# Substitutions in an antibody Fv against an Elusimicrobiota nucleotidyltransferase

The starting design is an antibody Fv that sits on a largely helical, lysine-rich face of a nucleotidyltransferase from unclassified Elusimicrobiota. Every structure and binding effect here is computed, not measured.

Target: MDRLKIRLEESKKACKTFLDALNVKDPTTLERDGTIQRFEYTFETVWKTVQLYLTEVESLPANSPKGVFRALGESGILSASETIQALAMADDRNRTVHTYIEAVAAQIYSQLKEYSVLLSEIIRRISKKSSKV

Starting design: VH: EVQLQESGPSLVKPSQTLSLTCSVTGDSVSDGEWSWIRKFPGNKLEYMGYITEFGIATYHPSLKSRISITRDTSKNQYYLQLNSVTTEDTATYYCASNEKFVWGAGTTVTVSS VL: DIVLTQSPATLSVTPGDSVSLSCRASQSVERYLHWYQQKSHESPRLLIKYASKLASGIPSRFSGSGSGTDFTLSINSVETEDFGMYFCQQDDKDPDTFGGGTKLEIK

Structure prediction before any mutation:
Amino acid sequence: MDRLKIRLEESKKACKTFLDALNVKDPTTLERDGTIQRFEYTFETVWKTVQLYLTEVESLPANSPKGVFRALGESGILSASETIQALAMADDRNRTVHTYIEAVAAQIYSQLKEYSVLLSEIIRRISKKSSKV
Amino acid sequence: EVQLQESGPSLVKPSQTLSLTCSVTGDSVSDGEWSWIRKFPGNKLEYMGYITEFGIATYHPSLKSRISITRDTSKNQYYLQLNSVTTEDTATYYCASNEKFVWGAGTTVTVSS
Amino acid sequence: DIVLTQSPATLSVTPGDSVSLSCRASQSVERYLHWYQQKSHESPRLLIKYASKLASGIPSRFSGSGSGTDFTLSINSVETEDFGMYFCQQDDKDPDTFGGGTKLEIK
Repeated sequence: MDRLKIRLEESKKACKTFLDALNVKDPTTLERDGTIQRFEYTFETVWKTVQLYLTEVESLPANSPKGVFRALGESGILSASETIQALAMADDRNRTVHTYIEAVAAQIYSQLKEYSVLLSEIIRRISKKSSKV
Repeated sequence: EVQLQESGPSLVKPSQTLSLTCSVTGDSVSDGEWSWIRKFPGNKLEYMGYITEFGIATYHPSLKSRISITRDTSKNQYYLQLNSVTTEDTATYYCASNEKFVWGAGTTVTVSS
Repeated sequence: DIVLTQSPATLSVTPGDSVSLSCRASQSVERYLHWYQQKSHESPRLLIKYASKLASGIPSRFSGSGSGTDFTLSINSVETEDFGMYFCQQDDKDPDTFGGGTKLEIK
């Protein structure tokens, strides 16, 4: 429980820094690449926090990013459409190893606002569920 | 400990934009969730929307086309903007902390010619 | 939207009576149901959070029970300061919704 609270706070900070990067207007390629790096870190932080939540609060093991997002969908924390979006986000997270390719970087960047909202909502919802016990 | 205070006009003409400010003390608008709620004549309450600690706002579906909730963390304030008001928007408007369950004193706004 | 139906709309009692106020949800809200009191010209005051948790500073004559769809606010031995409006609120599902209220008035 204390460990989960610490991880939730780390996830909130990551989400806030990611959102801040997305507020930069007309980003340079350096700023865009930095924003993609914040997506990578935020994604990793969030899915690991969800994994801990599922273990400690729901008693449900899940061993992958897609596994935790499917479990959130099954529990009703994510809607069906939000679950599909989260799975697509996981695919784009895997594609970030190819962002040295301009077209890949631009395409991933175009999705990041939508993903930042989803990641923030996941943390908000599980934080709310965790505080009620 | 946390206190909220609404401020803004008491009279707004139809078709204009209603703008209200919530000033927060004893807590930071950067943390938690902050909402706008209104009470109509006849004691019906409507939850209008909220802004999260991430700066992301969610709105009641019936208001989504004309409402905006924003914040200024440097002033520790958040704001309601309601466009194209009609006499049916006459109400007492409250700001509130979702997590602390604390409401402001309320401000009565009349929409009239 | 989750509809919260409060009953009765008005409850007339003498100080010292014990009363129960009902809030029924159109679908389950688990325990995410809160009770407020609002007196004339005042903002709502939280009485009960999460169905049954008494808010800080609220007298123990107030209590809440229920889960899912059926919730009750109980006032044991009503005092003169208790007259006013009582609202339930759910925050389980967006948008948050409120009941229509119960007016507690002196007989």

Numbering runs sequentially along each chain, without an antibody scheme. Binder residues are marked heavy-chain or light-chain, and the rest belong to the target.

In CDR-H2, heavy-chain Phe54 lies against target Lys12, Cys15, Lys16, Leu19 and Ser120. Beside it, heavy-chain Glu53 forms salt bridges with both lysines, and heavy-chain Ile56 touches Leu19 and Val117. Heavy-chain Glu33 and Tyr50 hold target Arg124. Near the target's C-terminus, light-chain Glu30 and Asp92 pair with target Lys129, light-chain Asp91 makes a backbone hydrogen bond with Lys128, and light-chain Tyr32 rests on Lys132.

Each step modifies the incumbent, the best design so far.

## Step 1: aspartate in place of heavy-chain Thr52

Computed binding goes down sharply. The threonine only grazes target Arg124, and an acid might seem a good partner, but the variant has no reliable pose. Repulsion from nearby target Glu121 may contribute.

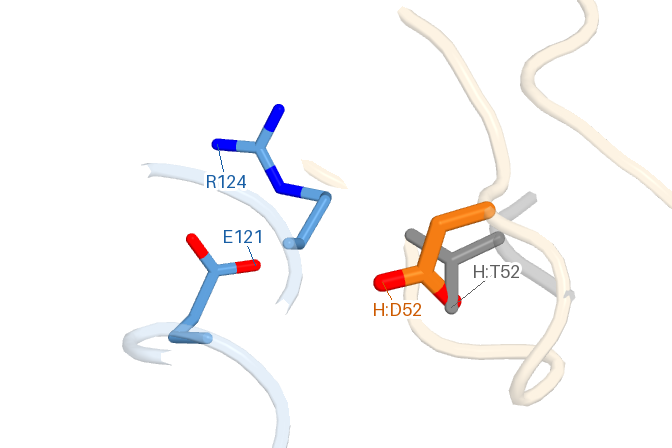
Aspartate (orange) in place of heavy-chain Thr52 (gray), with target Glu121 and Arg124 (blue). Only one of the repeated predictions is pictured each time, with dashes for its possible hydrogen bonds; the text counts only contacts that most of the models share.

## Step 2: isoleucine in place of heavy-chain Phe54

This variant is predicted to bind far worse and cannot be placed with confidence. Isoleucine is still hydrophobic, so the patch around target Cys15 and Leu19 probably needs the ring's broad, flat shape too.

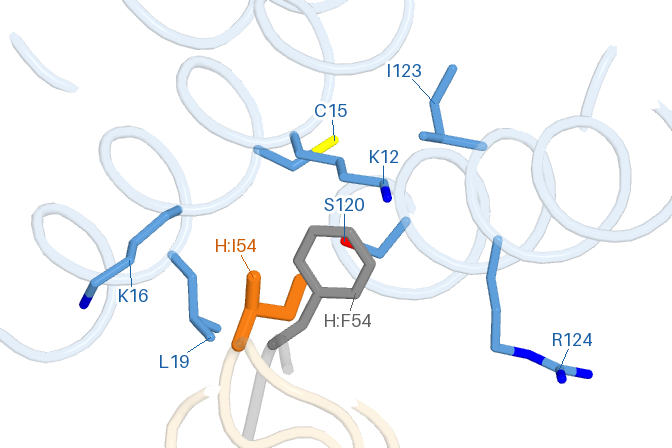
Isoleucine in place of heavy-chain Phe54, near target Cys15, Leu19 and Ser120.

## Step 3: serine in place of heavy-chain Phe54, tyrosine in place of light-chain Glu30

The pair is far inferior by the score. It removes both the packing ring and an acid that pairs with target Lys129. No dependable pose emerges, and the two effects cannot be separated.

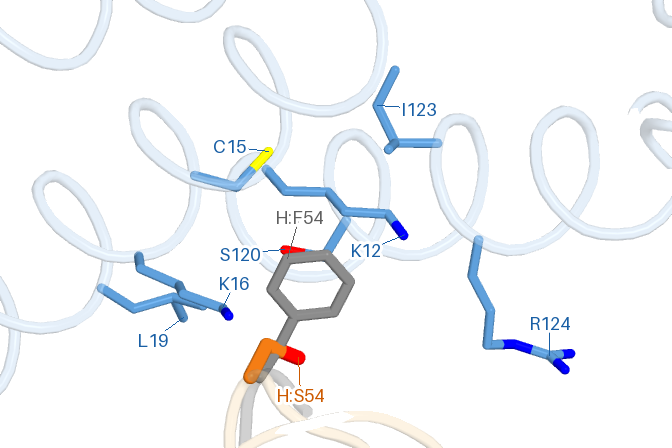
Serine in place of heavy-chain Phe54, overlaid on the incumbent's pose near target Cys15 and Leu19.

## Step 4: asparagine in place of light-chain Asp92

Computed binding is essentially unchanged, and the starting design stays the incumbent. The salt bridge from CDR-L3 to target Lys129 dwindles to a glancing contact. It seems dispensable, perhaps because light-chain Glu30 also pairs with that lysine.

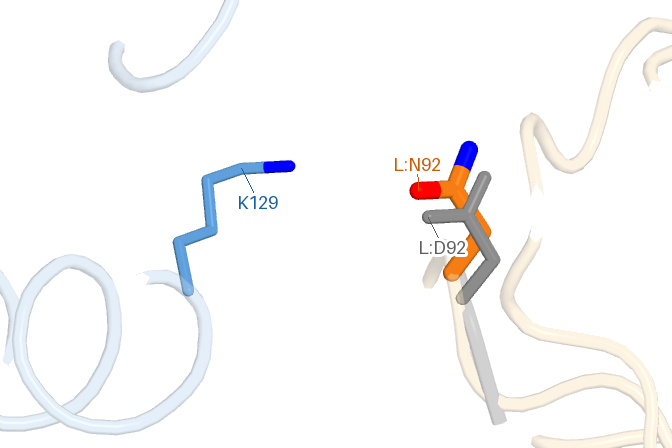
Asparagine in place of light-chain Asp92, beside target Lys129.

## Step 5: tyrosine in place of light-chain Asp96

The modelled interface improves, and the substitution is carried forward. The CDR-L3 aspartate has no consistent target partner, whereas tyrosine hydrogen-bonds to Lys128. Its longer side chain probably spans a gap that the acid cannot.

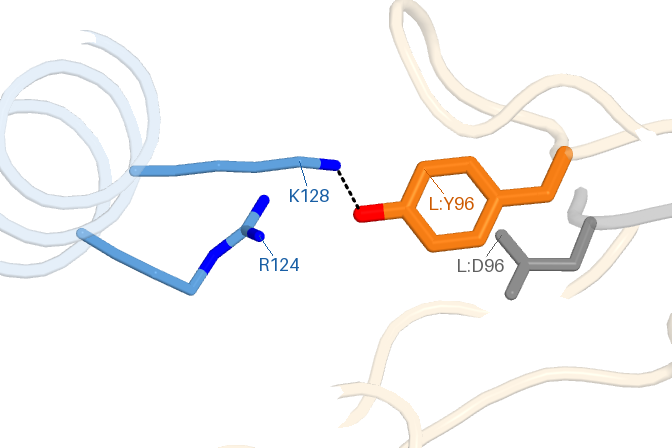
Tyrosine in place of light-chain Asp96, with target Arg124 and Lys128.

## Step 6: glutamine in place of heavy-chain Thr52

The variant is expected to be a weaker binder. Glutamine keeps the incumbent's packing against target Arg124 and adds a hydrogen bond to Glu121, while light-chain Lys53 gains contact with Val133. However, heavy-chain Glu53 stops packing against Lys16, suggesting that the longer side chain disturbs CDR-H2.

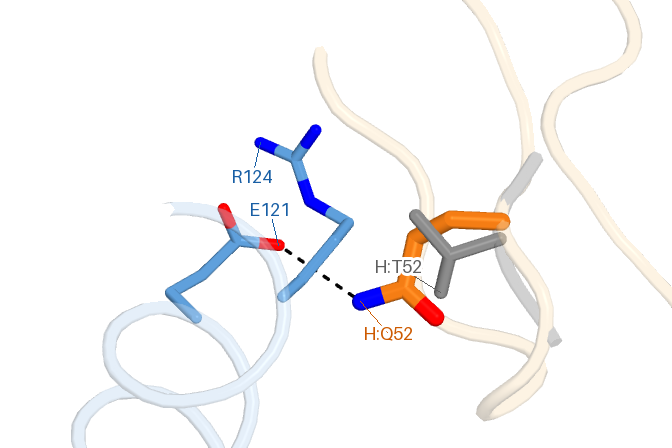
Glutamine in place of heavy-chain Thr52, with target Glu121 and Arg124.

## Step 7: isoleucine in place of light-chain Tyr32

The modelled interface deteriorates. In the incumbent, this CDR-L1 ring lies against target Lys128, Lys129 and Lys132, while isoleucine merely brushes Lys128. An aromatic face likely covers the lysines' hydrocarbon stems better.

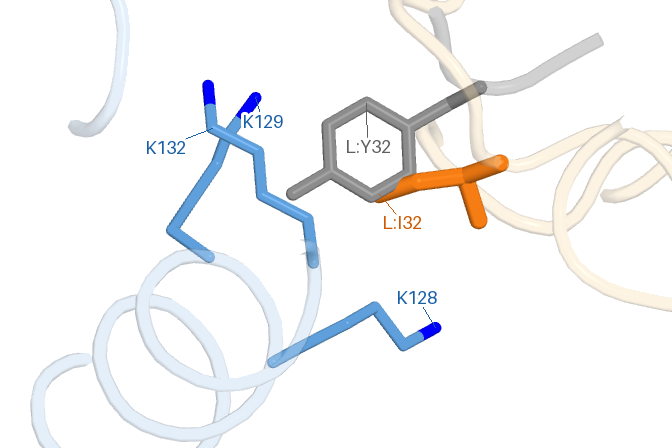
Isoleucine in place of light-chain Tyr32, with target Lys128, Lys129 and Lys132.

## Step 8: leucine in place of heavy-chain Glu53, isoleucine in place of heavy-chain Phe54

Computed binding goes down steeply, leaving no trustworthy pose. Both the charge and the ring that engage target Lys12 and Lys16 are gone. Isoleucine alone causes a large drop in step 2, so leucine's share is unknown.

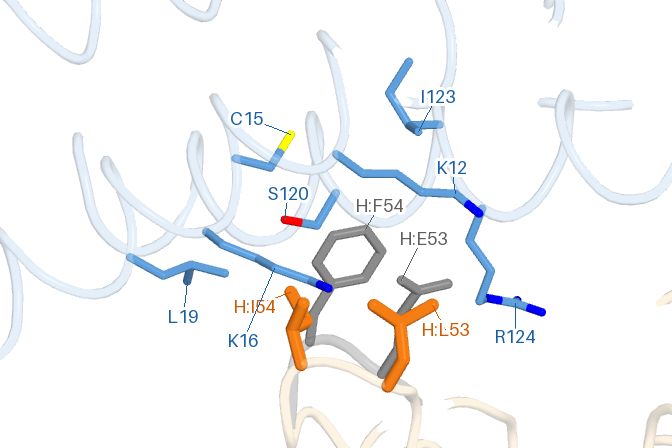
Leucine and isoleucine in place of heavy-chain Glu53 and Phe54, overlaid on the incumbent's pose near target Lys12 and Lys16.

## Step 9: histidine in place of heavy-chain Thr58, glutamate in place of light-chain Tyr50

This pair is superior by the score, and both substitutions join the incumbent. Threonine hardly reaches target Glu121, whereas histidine rests against it and forms a hydrogen bond. An unfavorable approach between light-chain Asp94 and target Glu121 also disappears. Neither residue at light-chain position 50 makes lasting target contact, so the contacts point toward histidine, but neither substitution is tested alone.

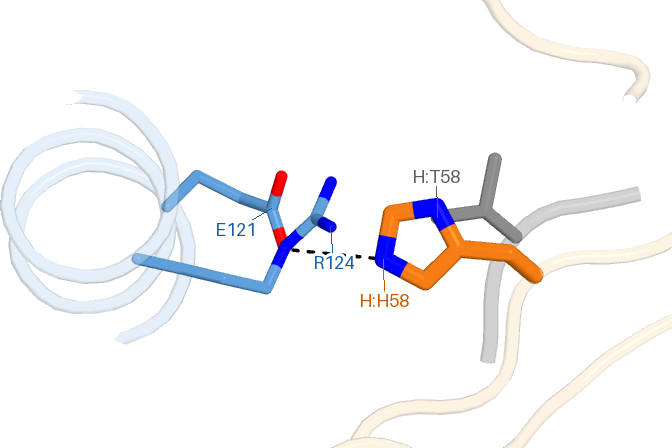
Histidine in place of heavy-chain Thr58, with target Glu121 and Arg124.

## Step 10: glutamine in place of heavy-chain Phe54

The result is expected to be a much weaker binder. Glutamine trades the ring's broad packing for a hydrogen bond to the backbone of target Lys12. Heavy-chain Glu53 also loses its Lys12 salt bridge and its packing against Lys12 and Lys16, so the ring may help position its neighbor.

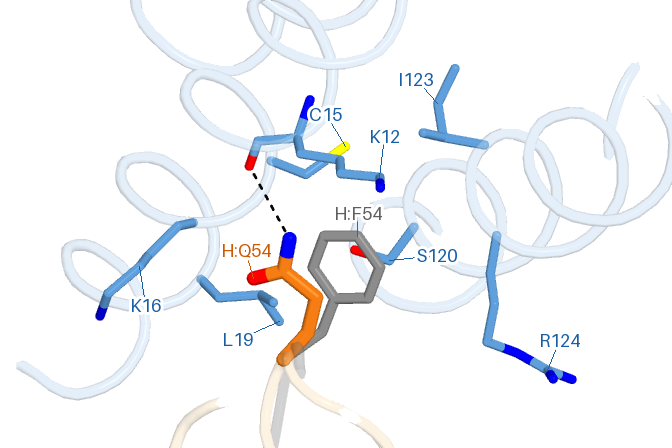
Glutamine in place of heavy-chain Phe54, near target Lys12, Cys15 and Lys16.

## Step 11: asparagine in place of light-chain Tyr96

This design is predicted to bind worse. In the current incumbent the tyrosine hydrogen-bonds to target Arg124, but asparagine finds no stable partner. As with the original aspartate, polarity without reach seems insufficient.

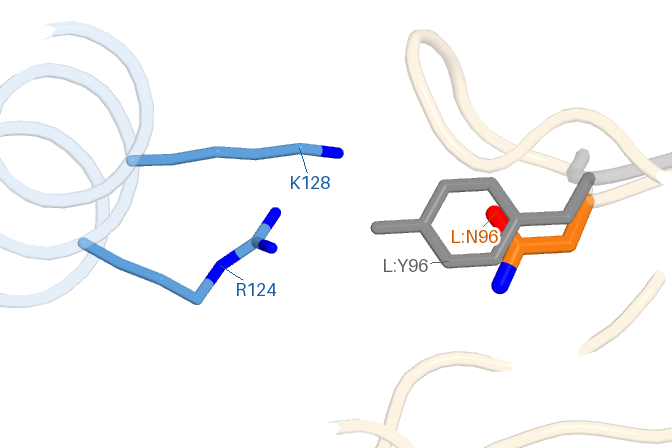
Asparagine in place of light-chain Tyr96, with target Arg124 and Lys128.

## Step 12: tryptophan in place of heavy-chain Glu53, methionine in place of heavy-chain Phe54

The modelled interface deteriorates greatly. Together the new side chains cover the old patch, and heavy-chain Ser30 and Asp31 gain a backbone hydrogen bond and a salt bridge, respectively, with target Lys16. Apparently this cannot compensate for losing the phenyl ring and the glutamate's salt bridges.

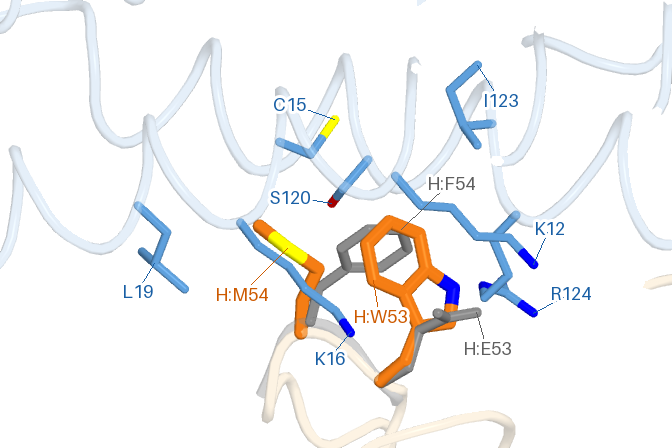
Tryptophan and methionine in place of heavy-chain Glu53 and Phe54, near target Lys12, Cys15, Lys16 and Leu19.

## Step 13: tyrosine in place of heavy-chain His58

By the score, this variant is far inferior. Tyrosine still hydrogen-bonds to target Glu121 but no longer packs against it. The larger ring may fit poorly, though the contacts do not fully explain so large a drop.

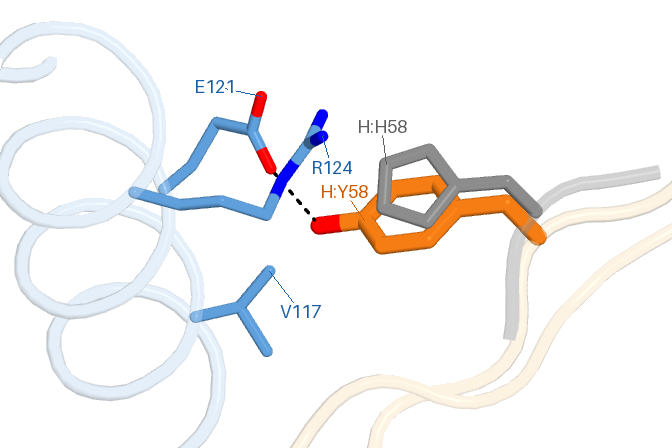
Tyrosine in place of heavy-chain His58, with target Val117, Glu121 and Arg124.

## Step 14: asparagine in place of heavy-chain Glu53, phenylalanine in place of light-chain Tyr96

Computed binding goes down. Asparagine only skims target Lys12 and Lys16, giving up the salt bridges. Phenylalanine, lacking a hydroxyl, loses the hydrogen bond to Arg124 and just grazes Lys128. Either loss, or both, could be responsible.

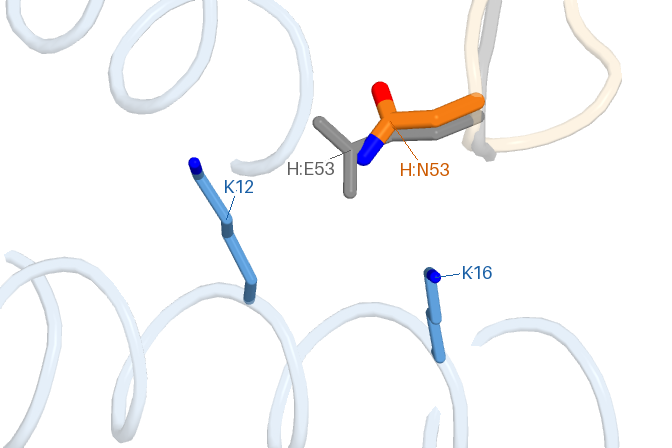
Asparagine in place of heavy-chain Glu53, with target Lys12 and Lys16.

## Step 15: leucine in place of heavy-chain Thr52

The variant is predicted to bind much worse. Threonine nestles against target Arg124, while leucine yields no convincing pose. With acidic, amide and hydrophobic replacements all scoring lower, this position probably favors threonine's compact shape.

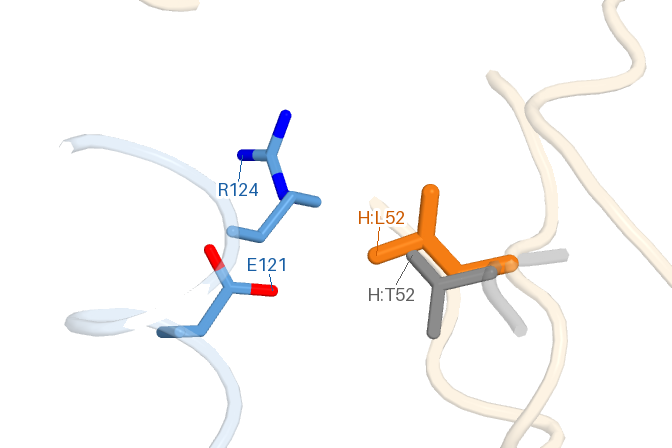
Leucine in place of heavy-chain Thr52, with target Glu121 and Arg124.

## Step 16: asparagine in place of heavy-chain Tyr50

Computed binding goes up, making this the incumbent. Tyrosine's hydrogen bond and packing with target Arg124 shrink to a faint touch. In exchange, heavy-chain His58 packs against Arg124 and light-chain Asp91 against Lys128, although light-chain Asp94 again approaches Glu121. Removing bulk may let the neighbors settle closer.

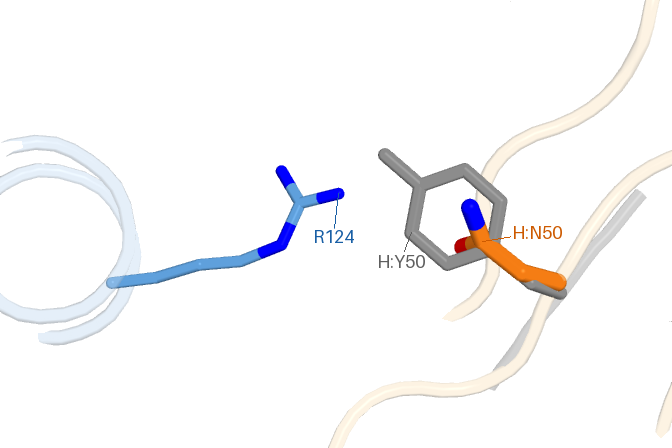
Asparagine in place of heavy-chain Tyr50, beside target Arg124.

## Step 17: arginine in place of heavy-chain Asn50

A far weaker binder is expected, so asparagine stays. Arginine puts a positive charge beside target Arg124, which loses its packing with heavy-chain Thr52 and His58. Heavy-chain Glu53 also loses packing against Lys16. Repulsion and bulk likely outweigh the new contacts of heavy-chain Glu33 with Arg124 and heavy-chain Ile56 with Leu19.

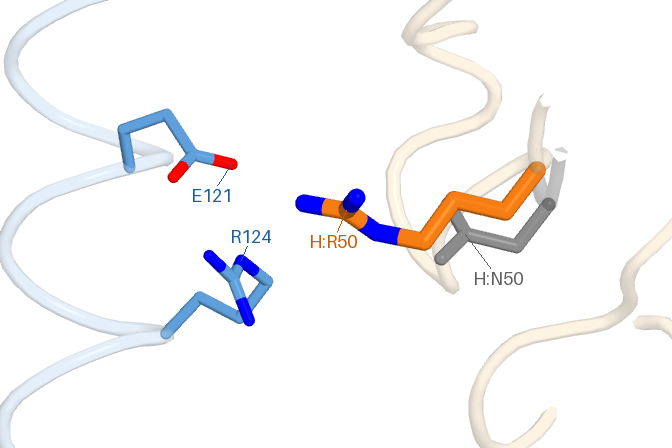
Arginine in place of heavy-chain Asn50, with target Glu121 and Arg124.

## The final design and what the target wants

The best design comes from step 16 and carries heavy-chain Asn50 and His58 with light-chain Glu50 and Tyr96. It is predicted to bind far better than the start, with a confidently modelled interface.

Final design: VH: EVQLQESGPSLVKPSQTLSLTCSVTGDSVSDGEWSWIRKFPGNKLEYMGNITEFGIAHYHPSLKSRISITRDTSKNQYYLQLNSVTTEDTATYYCASNEKFVWGAGTTVTVSS VL: DIVLTQSPATLSVTPGDSVSLSCRASQSVERYLHWYQQKSHESPRLLIKEASKLASGIPSRFSGSGSGTDFTLSINSVETEDFGMYFCQQDDKDPYTFGGGTKLEIK

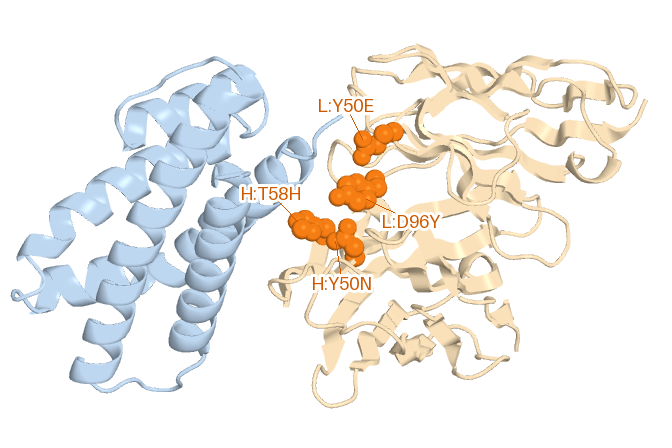
The final complex, with the target pale blue, the binder pale orange and the substituted side chains as orange spheres.

The predictions favor keeping heavy-chain Phe54 on the patch around target Cys15 and Leu19, since every variant without it scores far lower. They also support an acid at heavy-chain position 53 for Lys12 and Lys16, though that position is never changed alone.

Around target Glu121 and Arg124, they favor compact heavy-chain Thr52, the modest polar ring of heavy-chain His58 and small, neutral heavy-chain Asn50, while heavy-chain Glu33 and light-chain Asp94 supply salt bridges to the arginine. Light-chain Tyr32 offers an aromatic face to the C-terminal lysines, and light-chain Tyr96 has the reach to hydrogen-bond to Arg124 and Lys128.

The predictions argue against longer side chains at heavy-chain position 52, tyrosine at heavy-chain position 58, shortening either of those light-chain tyrosines, and positive charge beside Arg124. Even on this basic surface, fit appears to matter more than simply adding acids or hydrogen bonds.